The binder covered a stretch of a ComF family protein from Gammaproteobacteria that ran from a cysteine-bearing loop, across a helix with exposed aromatic side chains, to a cluster of charged residues. The starting design was a 73-residue minibinder with three helices. All structures and effects on binding described here were computed, not measured, and may be mistaken.

Target sequence: MTVNSWLRSAQSIAYPPHCLLCGAPGQPDRDLCAGCDHDLPRLGDICATCALPLPGATATRCARCLQTPPPQDAAVAALDYAAPVDWLITRLKFSRQVSHGPLLAALLADRLAAAGTDADMLVPVPLHPRRRRERGFNQAAEIAAGLRRHLGVPVRPDLAMRRRETGHQADLPARERAANVRGAFRVAAPVAGYRIAVVDDVITTGHTVAELARTLIAAGADRVEVWAPARAPAPGGRQ

Starting binder sequence: MARRALTAEERRALREYLRFEAEFYDELERLGIYDEEIIYDAMYAAYKGYARKLPEKYRRVVERHFRRVYGRR

Backbone model:
Amino acid sequence: MTVNSWLRSAQSIAYPPHCLLCGAPGQPDRDLCAGCDHDLPRLGDICATCALPLPGATATRCARCLQTPPPQDAAVAALDYAAPVDWLITRLKFSRQVSHGPLLAALLADRLAAAGTDADMLVPVPLHPRRRRERGFNQAAEIAAGLRRHLGVPVRPDLAMRRRETGHQADLPARERAANVRGAFRVAAPVAGYRIAVVDDVITTGHTVAELARTLIAAGADRVEVWAPARAPAPGGRQ
Amino acid sequence: MARRALTAEERRALREYLRFEAEFYDELERLGIYDEEIIYDAMYAAYKGYARKLPEKYRRVVERHFRRVYGRR
Repeated sequence: MTVNSWLRSAQSIAYPPHCLLCGAPGQPDRDLCAGCDHDLPRLGDICATCALPLPGATATRCARCLQTPPPQDAAVAALDYAAPVDWLITRLKFSRQVSHGPLLAALLADRLAAAGTDADMLVPVPLHPRRRRERGFNQAAEIAAGLRRHLGVPVRPDLAMRRRETGHQADLPARERAANVRGAFRVAAPVAGYRIAVVDDVITTGHTVAELARTLIAAGADRVEVWAPARAPAPGGRQ
Repeated sequence: MARRALTAEERRALREYLRFEAEFYDELERLGIYDEEIIYDAMYAAYKGYARKLPEKYRRVVERHFRRVYGRR
């Protein structure tokens, strides 16, 4: 067998050769060098239903989830929302062409493999219509696409939609609107009997993912989990 | 040129700078600014101000990052 030219050979091999954080050579399986990978703020024990870190805790759920159980059956996150993870996520919001989505998905997939996954489909959290017009793409969908490649679970961005703001909600300050997500979603396709993983980029207060999970369960989903590469500390959603 | 791995100290300095960029992106998002030209001009000014305060050896780490990610115009 002959190789006709180096051009044909070159087309069959293309890799990102660098760490997305520092630019040093990346590891064979991800766009991250060994040093930056070792430095990542990986989560230890986490709350089973909201993924909040539980260092040294004897319970499987945090105090808030014990007092007021959220609707989702489980939550999984891989990383603390701290540098450099915060940068990976925030920059992804500004350019779909950055390769941060696949890296975040790979890091989350490592954690999901350890936890065991049981989802029939991935549903990325829908972007608010205003943010869709401003940004033009959904970063949760980019992460979900990366997860599909790792897990073999289909992505269904069509299953859930964000409602438009009503006149009442539109009159509230932006901060209050973000904290009040009740009724923010509707189910746009059948979900009865399915096991669904809701995918977002970061769990902050958990209110958004909980409302989507509640909506899917009310529509007949058999099980709803929440998956995100990062978890922010409560309250305030950072550190 | 060879892209050398960073030392642990250099990676820490980079992570601190990346937190600064992340906070800056949070502000851009809050303001609804997604125009690439505006983002670049604002980030370049922010980067220059930040880098000025660093020791020389860490300034080069942050400069390497900025040039790689944003490129100059």

The binder's first helix reached from the target's Cys22 and Asp39, past Trp87 and Phe94, to Lys93, Arg131 and Arg135. Each design was compared with the parent sequence, meaning the best one found up to that point.

## Design 1: Y34M

With Y34M, predicted affinity fell. Tyr34, in the loop after the binder's first helix, had rested against the target's Phe94, Glu134 and Arg135 and formed a hydrogen bond with Arg135. Methionine, which has neither ring nor hydroxyl, touched only Glu134. The binder's Glu29 also lost its salt bridge to the target's Lys93, so the replacement seemed to loosen its surroundings too. It was discarded.

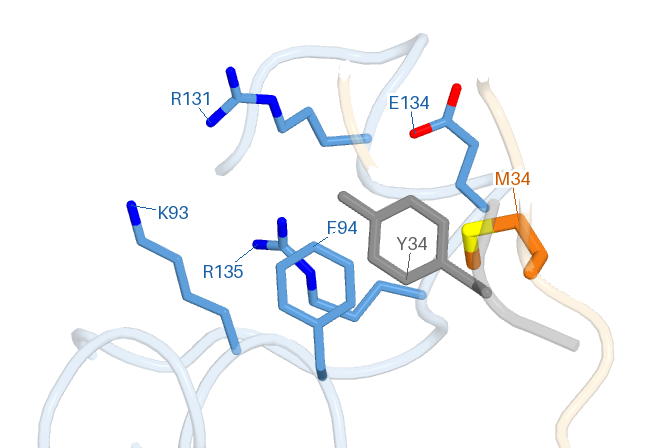
Y34M beside the target's Phe94, Glu134 and Arg135, with the old side chain in gray, the new one in orange and target residues in blue. Dashes in these pictures mark polar contacts in a single prediction; the text counts only contacts that most of the models share.

## Design 2: E29D

The E29D design was expected to be a stronger binder. In the first helix, Glu29 had formed salt bridges with the target's Lys93, Arg131 and Arg135. Aspartate, one methylene shorter, kept them all. It gave up close packing with Lys93 and Arg131 but gained contact with the target's Phe94 and a backbone hydrogen bond to Arg131. The shorter acid may have allowed a closer fit while still complementing the positive patch. This design became the parent sequence.

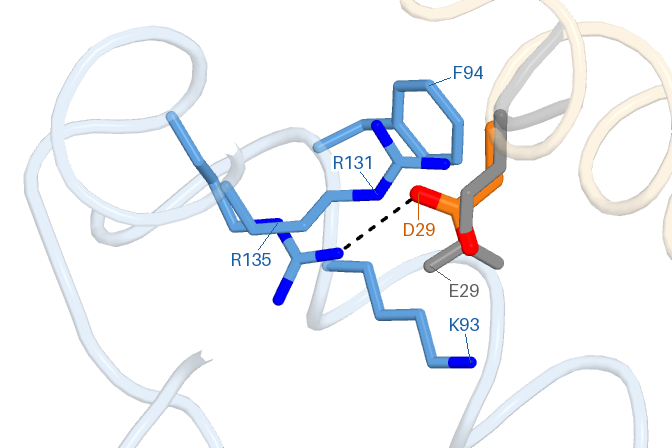
E29D among the target's Lys93, Phe94, Arg131 and Arg135.

## Design 3: L6V

L6V made predicted affinity fall sharply. Leu6, in the binder's N-terminal loop, lay against the target's Cys22, and the smaller valine did too. Elsewhere, the binder gained contacts with the target's Cys19 and Leu21, while its Tyr25 lost a hydrogen bond to the target's Arg91 and its Val69 stopped touching that residue. The binder may have shifted, but the contacts did not readily explain so large a drop. Leu6 stayed.

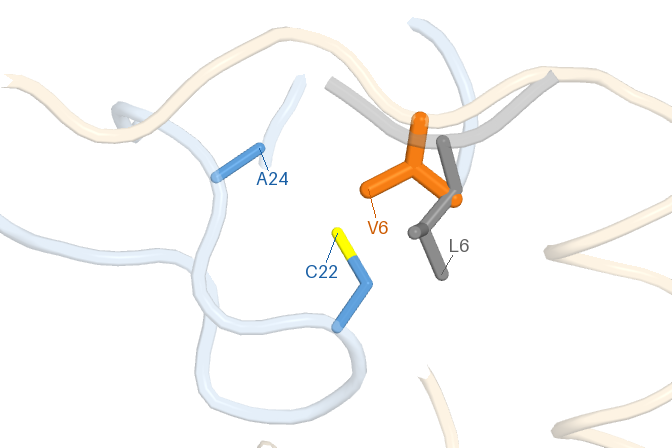
L6V near the target's Cys22 and Ala24.

## Design 4: Y34R

A much weaker binder was expected from Y34R. In the parent sequence, the binder's Tyr34 nestled against the target's Phe94, Glu134 and Arg135, with hydrogen bonds to Arg131 and Arg135. Arginine exchanged these for a salt bridge to Glu134 and brought its positive charge close to Arg131. The binder's Asp29 also lost its salt bridge to Arg135 and its backbone hydrogen bond to Arg131. Repulsion and lost packing probably outweighed the new ion pair, and the replacement was dropped.

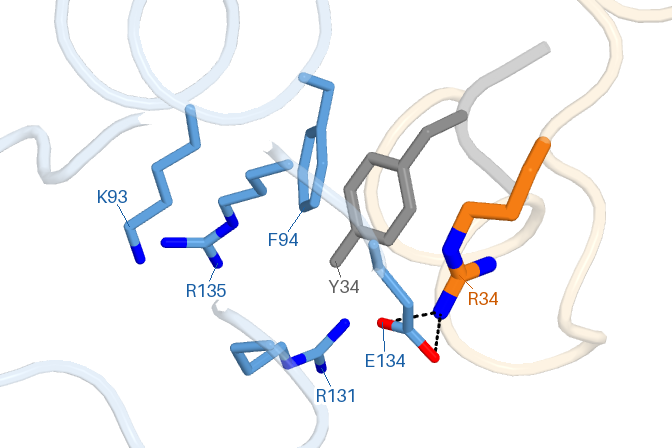
Y34R with the target's Phe94, Arg131, Glu134 and Arg135.

## Design 5: E56D

Predicted affinity was essentially unchanged by E56D. Neither glutamate nor aspartate at this position in the binder's third helix made lasting contact with the target. Shortening an acid had mattered at position 29, but here there was no partner to respond. The parent sequence was retained.

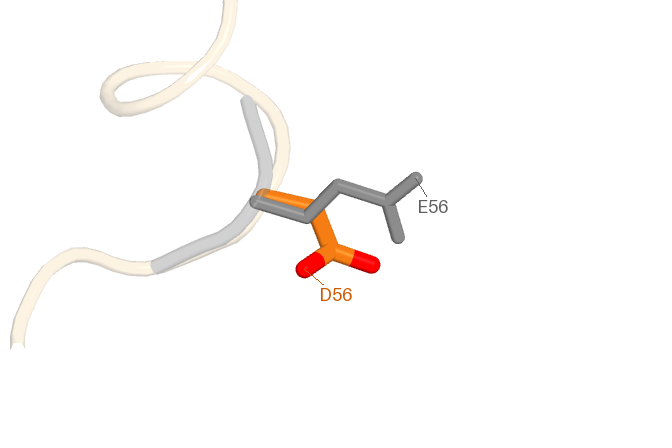
E56D, with no target residue near enough to be drawn.

## Design 6: R3A+R4P

R3A+R4P was expected to bind about as well as the parent sequence. In the binder's N-terminal loop, Arg3 had only grazed the target's Gly23 and Pro25, and Arg4 its Ala24. Ala3 formed a main-chain hydrogen bond with Gly23, while Pro4 remained in marginal contact with Ala24. The long, charged side chains seemed to have contributed little, and the new bond brought no evident benefit. Neither replacement was kept.

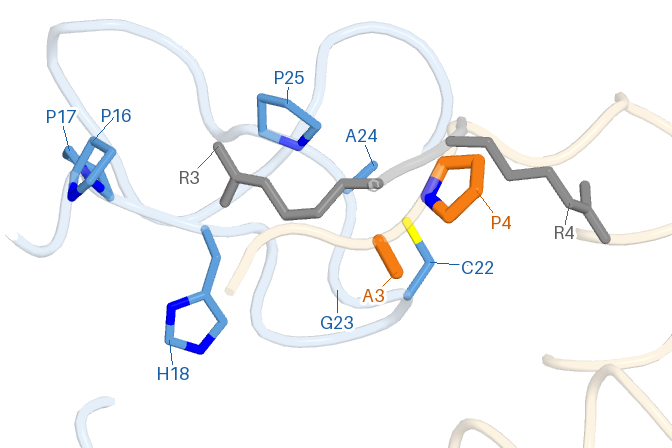
R3A+R4P alongside the target's Gly23, Ala24 and Pro25.

## Design 7: R19M+R64Q

Predicted affinity fell steeply with R19M+R64Q. Arg19, in the binder's first helix, had brushed the target's Ala83 and Asp86, and methionine settled against Ala83. In the third helix, Arg64 had donated a hydrogen bond to the backbone of the target's Cys22, whereas glutamine made no stable contact. The binder's Arg11 also lost its hydrogen bond to the target's Gly35. These losses may have contributed, as may removing a positive charge near Asp86, but neither replacement could be singled out. Both were rejected.

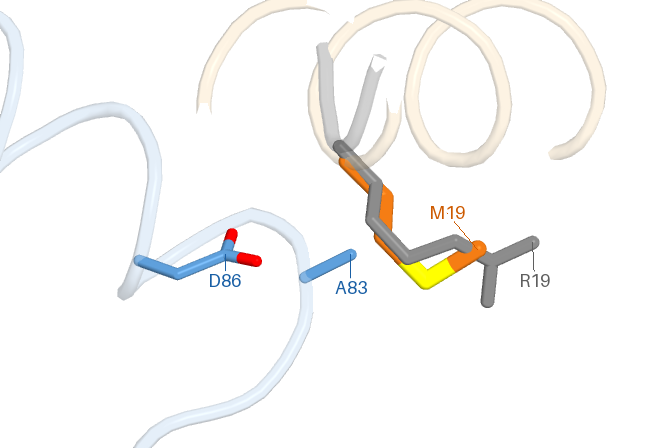
R19M next to the target's Ala83 and Asp86.

## Design 8: R11A+R19Y

The R11A+R19Y design was expected to be a far weaker binder. It could not be placed reliably on the target, so its contacts were unknown. In the parent sequence, Arg11 of the first helix lay along the target's Gly35 and Cys36, with a hydrogen bond to the Gly35 backbone and a salt bridge to Asp39. Alanine's methyl group could supply neither bond. That was a plausible cause, though the bulky tyrosine replacing the binder's lightly engaged Arg19 could also have been responsible. The pair was set aside.

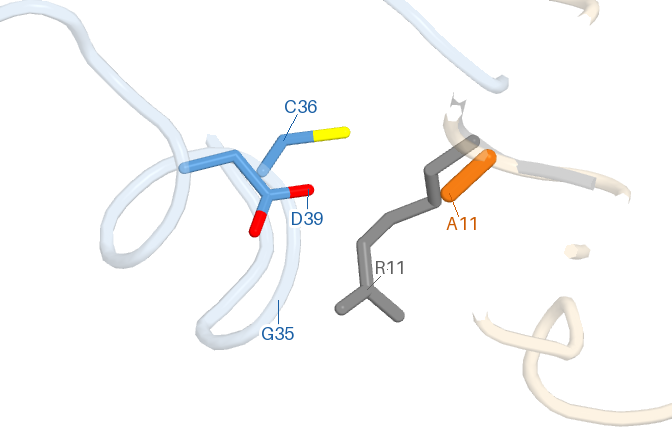
R11A near the target's Gly35, Cys36 and Asp39, with the variant superimposed on the earlier design's pose.

## Design 9: R3A+E56D

Combining R3A+E56D left predicted affinity about where it was. The binder's Ala3 again traded a glancing contact with the target's Gly23 and Pro25 for a main-chain hydrogen bond to Gly23, and its Asp56 remained off the interface. Since E56D alone had been neutral, R3A appeared to be so too. The parent sequence did not change.

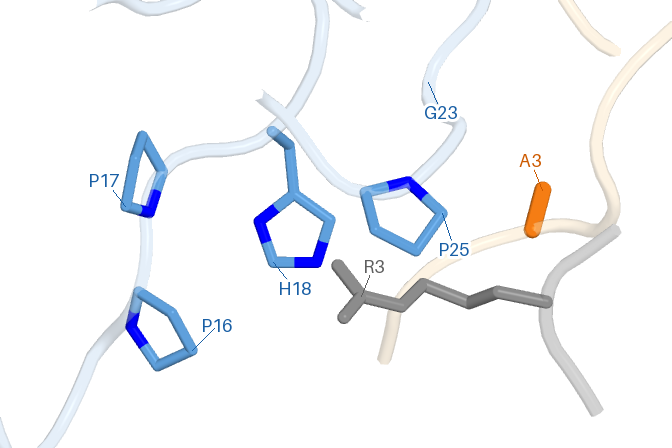
R3A beside the target's Gly23 and Pro25.

## Design 10: R30W+Y34W

For R30W+Y34W, predicted affinity fell a long way. Arg30, in the binder's first helix, had skimmed the target's Arg131, and tryptophan there found no consistent partner. The binder's Trp34 preserved tyrosine's packing with the target's Phe94, Glu134 and Arg135, but formed a hydrogen bond to Glu134 instead of Arg131 and Arg135. The binder's Asp29 lost its salt bridge to Arg135, and its Arg64 lost the bond to the target's Cys22.

Every replacement of Tyr34 had removed its hydrogen bond to Arg135, suggesting that a ring alone was insufficient, although R30W may have shared the blame here. Neither replacement was carried forward.

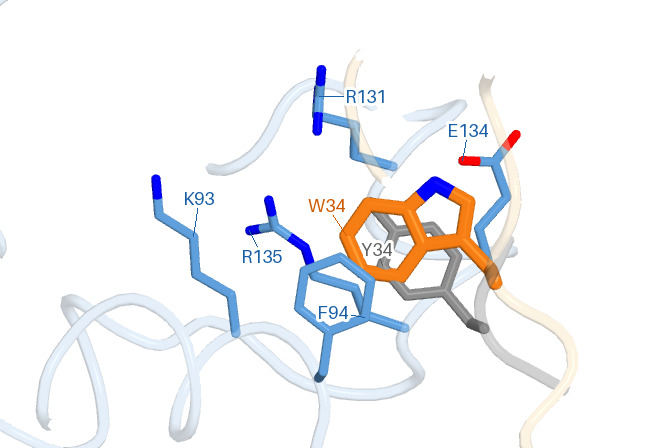
Y34W amid the target's Phe94, Arg131, Glu134 and Arg135.

## Design 11: L14V

L14V was expected to give a weaker binder. Leu14, in the first helix, had leaned on the target's Cys22, while valine only just reached the neighboring Leu21. The binder's Leu18 and His65 gained contacts with Leu21, but others with the target's Ala83 and Arg91 disappeared. Valine is shorter than leucine and less suited to helices, so it probably fitted this spot less well. Leu14 remained.

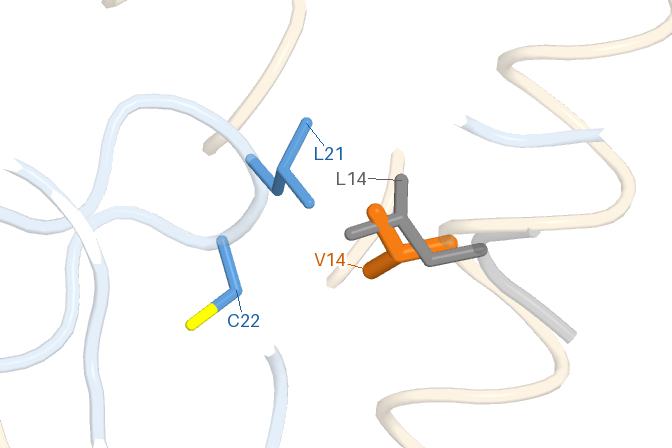
L14V facing the target's Leu21 and Cys22.

## Design 12: R15F+H65F

With R15F+H65F, predicted affinity rose. Arg15, in the binder's first helix, had touched the target's Asp39, Ala83 and Pro84 and formed a salt bridge with Asp39. Phe15 gave up that bridge and the Ala83 contact, fitting instead against the target's Leu21, Cys36, Asp39 and Pro84. In the third helix, Phe65 kept histidine's contact with the target's Trp87 and also reached Leu21.

Both rings thus met Leu21, and covering this nonpolar surface probably outweighed the lost polar bonds, including those from the binder's Arg64 and Arg68 to the backbone of the target's Cys22 and Leu20, respectively. The binder's Arg11 still paired with Asp39. Neither replacement was tested alone, so the credit belonged to the pair, which joined E29D in the new parent sequence.

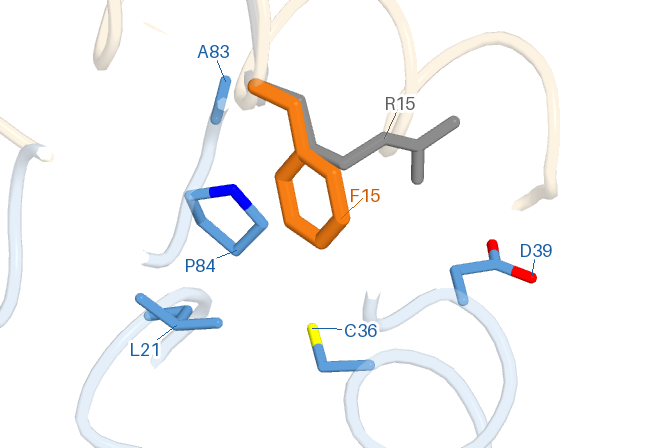
R15F surrounded by the target's Leu21, Cys36, Asp39, Ala83 and Pro84.

## Design 13: A2P

A2P made no appreciable difference to predicted affinity. Ala2, near the binder's N-terminus, had touched the target's Pro25, and proline did not hold that contact. The binder's Arg68 also stopped touching the target's Cys22. Both contacts appeared dispensable, but with nothing gained, the replacement was not adopted.

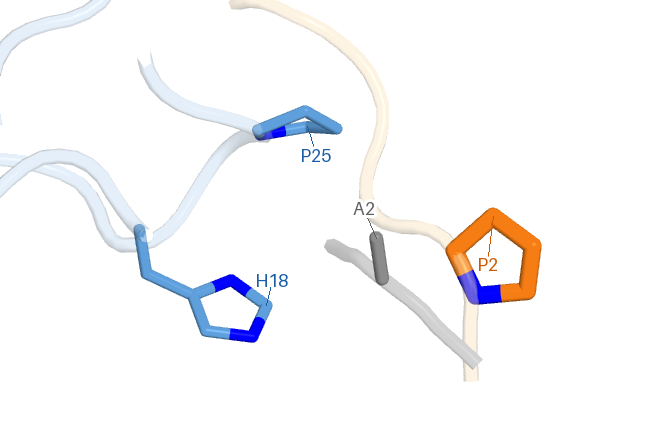
A2P near the target's His18 and Pro25.

## Design 14: I39V

The I39V design was expected to bind much like the parent sequence. Ile39, in the binder's second helix, sat against the target's Phe94, and valine did the same. Both are branched and nonpolar, and isoleucine's extra carbon seemed unnecessary for this contact. Ile39 was left in place.

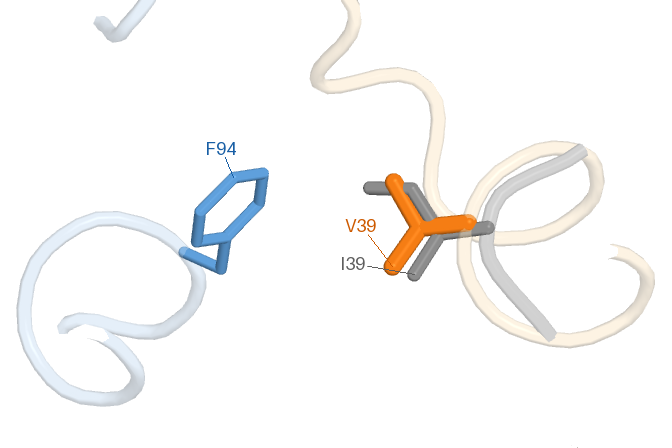
I39V against the target's Phe94.

## Design 15: L14Y+Y25W

L14Y+Y25W brought a large fall in predicted affinity. Both positions lay in the binder's first helix. Tyr14 gave up leucine's contact with the target's Cys22 to lie against Leu21 and form a hydrogen bond with its backbone. Trp25 still touched the target's Arg91 and Phe94 but lost tyrosine's contact with Trp87 and its hydrogen bond to Arg91. The binder's Phe65 also came away from Leu21 and Trp87.

The larger side chains may have disturbed the fit, though their effects could not be separated. Both the smaller and the larger replacement at position 14 had lost the Cys22 contact. This design was discarded.

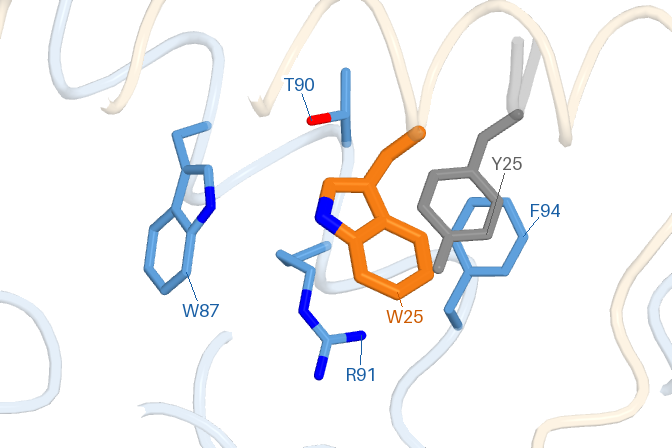
Y25W with the target's Trp87, Thr90, Arg91 and Phe94, the old binder overlaid on the new pose.

## What the predictions favored

The best design overall was design 12, carrying R15F+E29D+H65F. It was expected to be a stronger binder than the starting design, and its interface was modelled with confidence.

Final binder sequence: MARRALTAEERRALFEYLRFEAEFYDELDRLGIYDEEIIYDAMYAAYKGYARKLPEKYRRVVERFFRRVYGRR

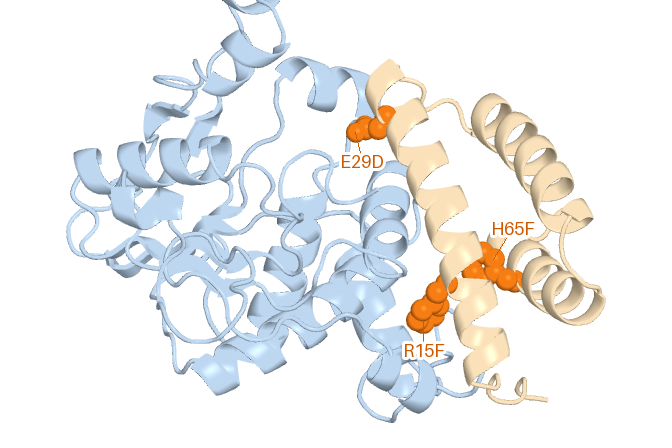
The whole final complex, with the target in pale blue, the binder in pale orange and side chains that differ from the start as orange spheres.

Around the target's Leu21, Cys22 and Trp87, the predictions favored nonpolar side chains: phenylalanines together at binder positions 15 and 65, and leucine rather than valine at 6 and 14. The binder's Leu18, Glu21 and Ala22 also met Trp87, and its Leu28 met Phe94, but these were never varied.

At the charged end, the predictions favored aspartate at binder position 29, facing the target's Lys93 and Arg135, and tyrosine at 34, combining packing with a hydrogen bond. They also supported keeping the binder's Arg11 opposite the target's Asp39 and its Tyr25 opposite Arg91, though these were replaced only within pairs. Binder positions 2, 3, 4, 39 and 56 tolerated the replacements tried.

The changes to avoid, on this computed evidence, were shortening the leucines beside the target's Cys22, placing a positive charge near its Arg131, and giving up the binder's tyrosines, even for larger rings. Arg19 was also safer left in the binder, since both designs that replaced it, each alongside another replacement, were predicted to bind far more weakly.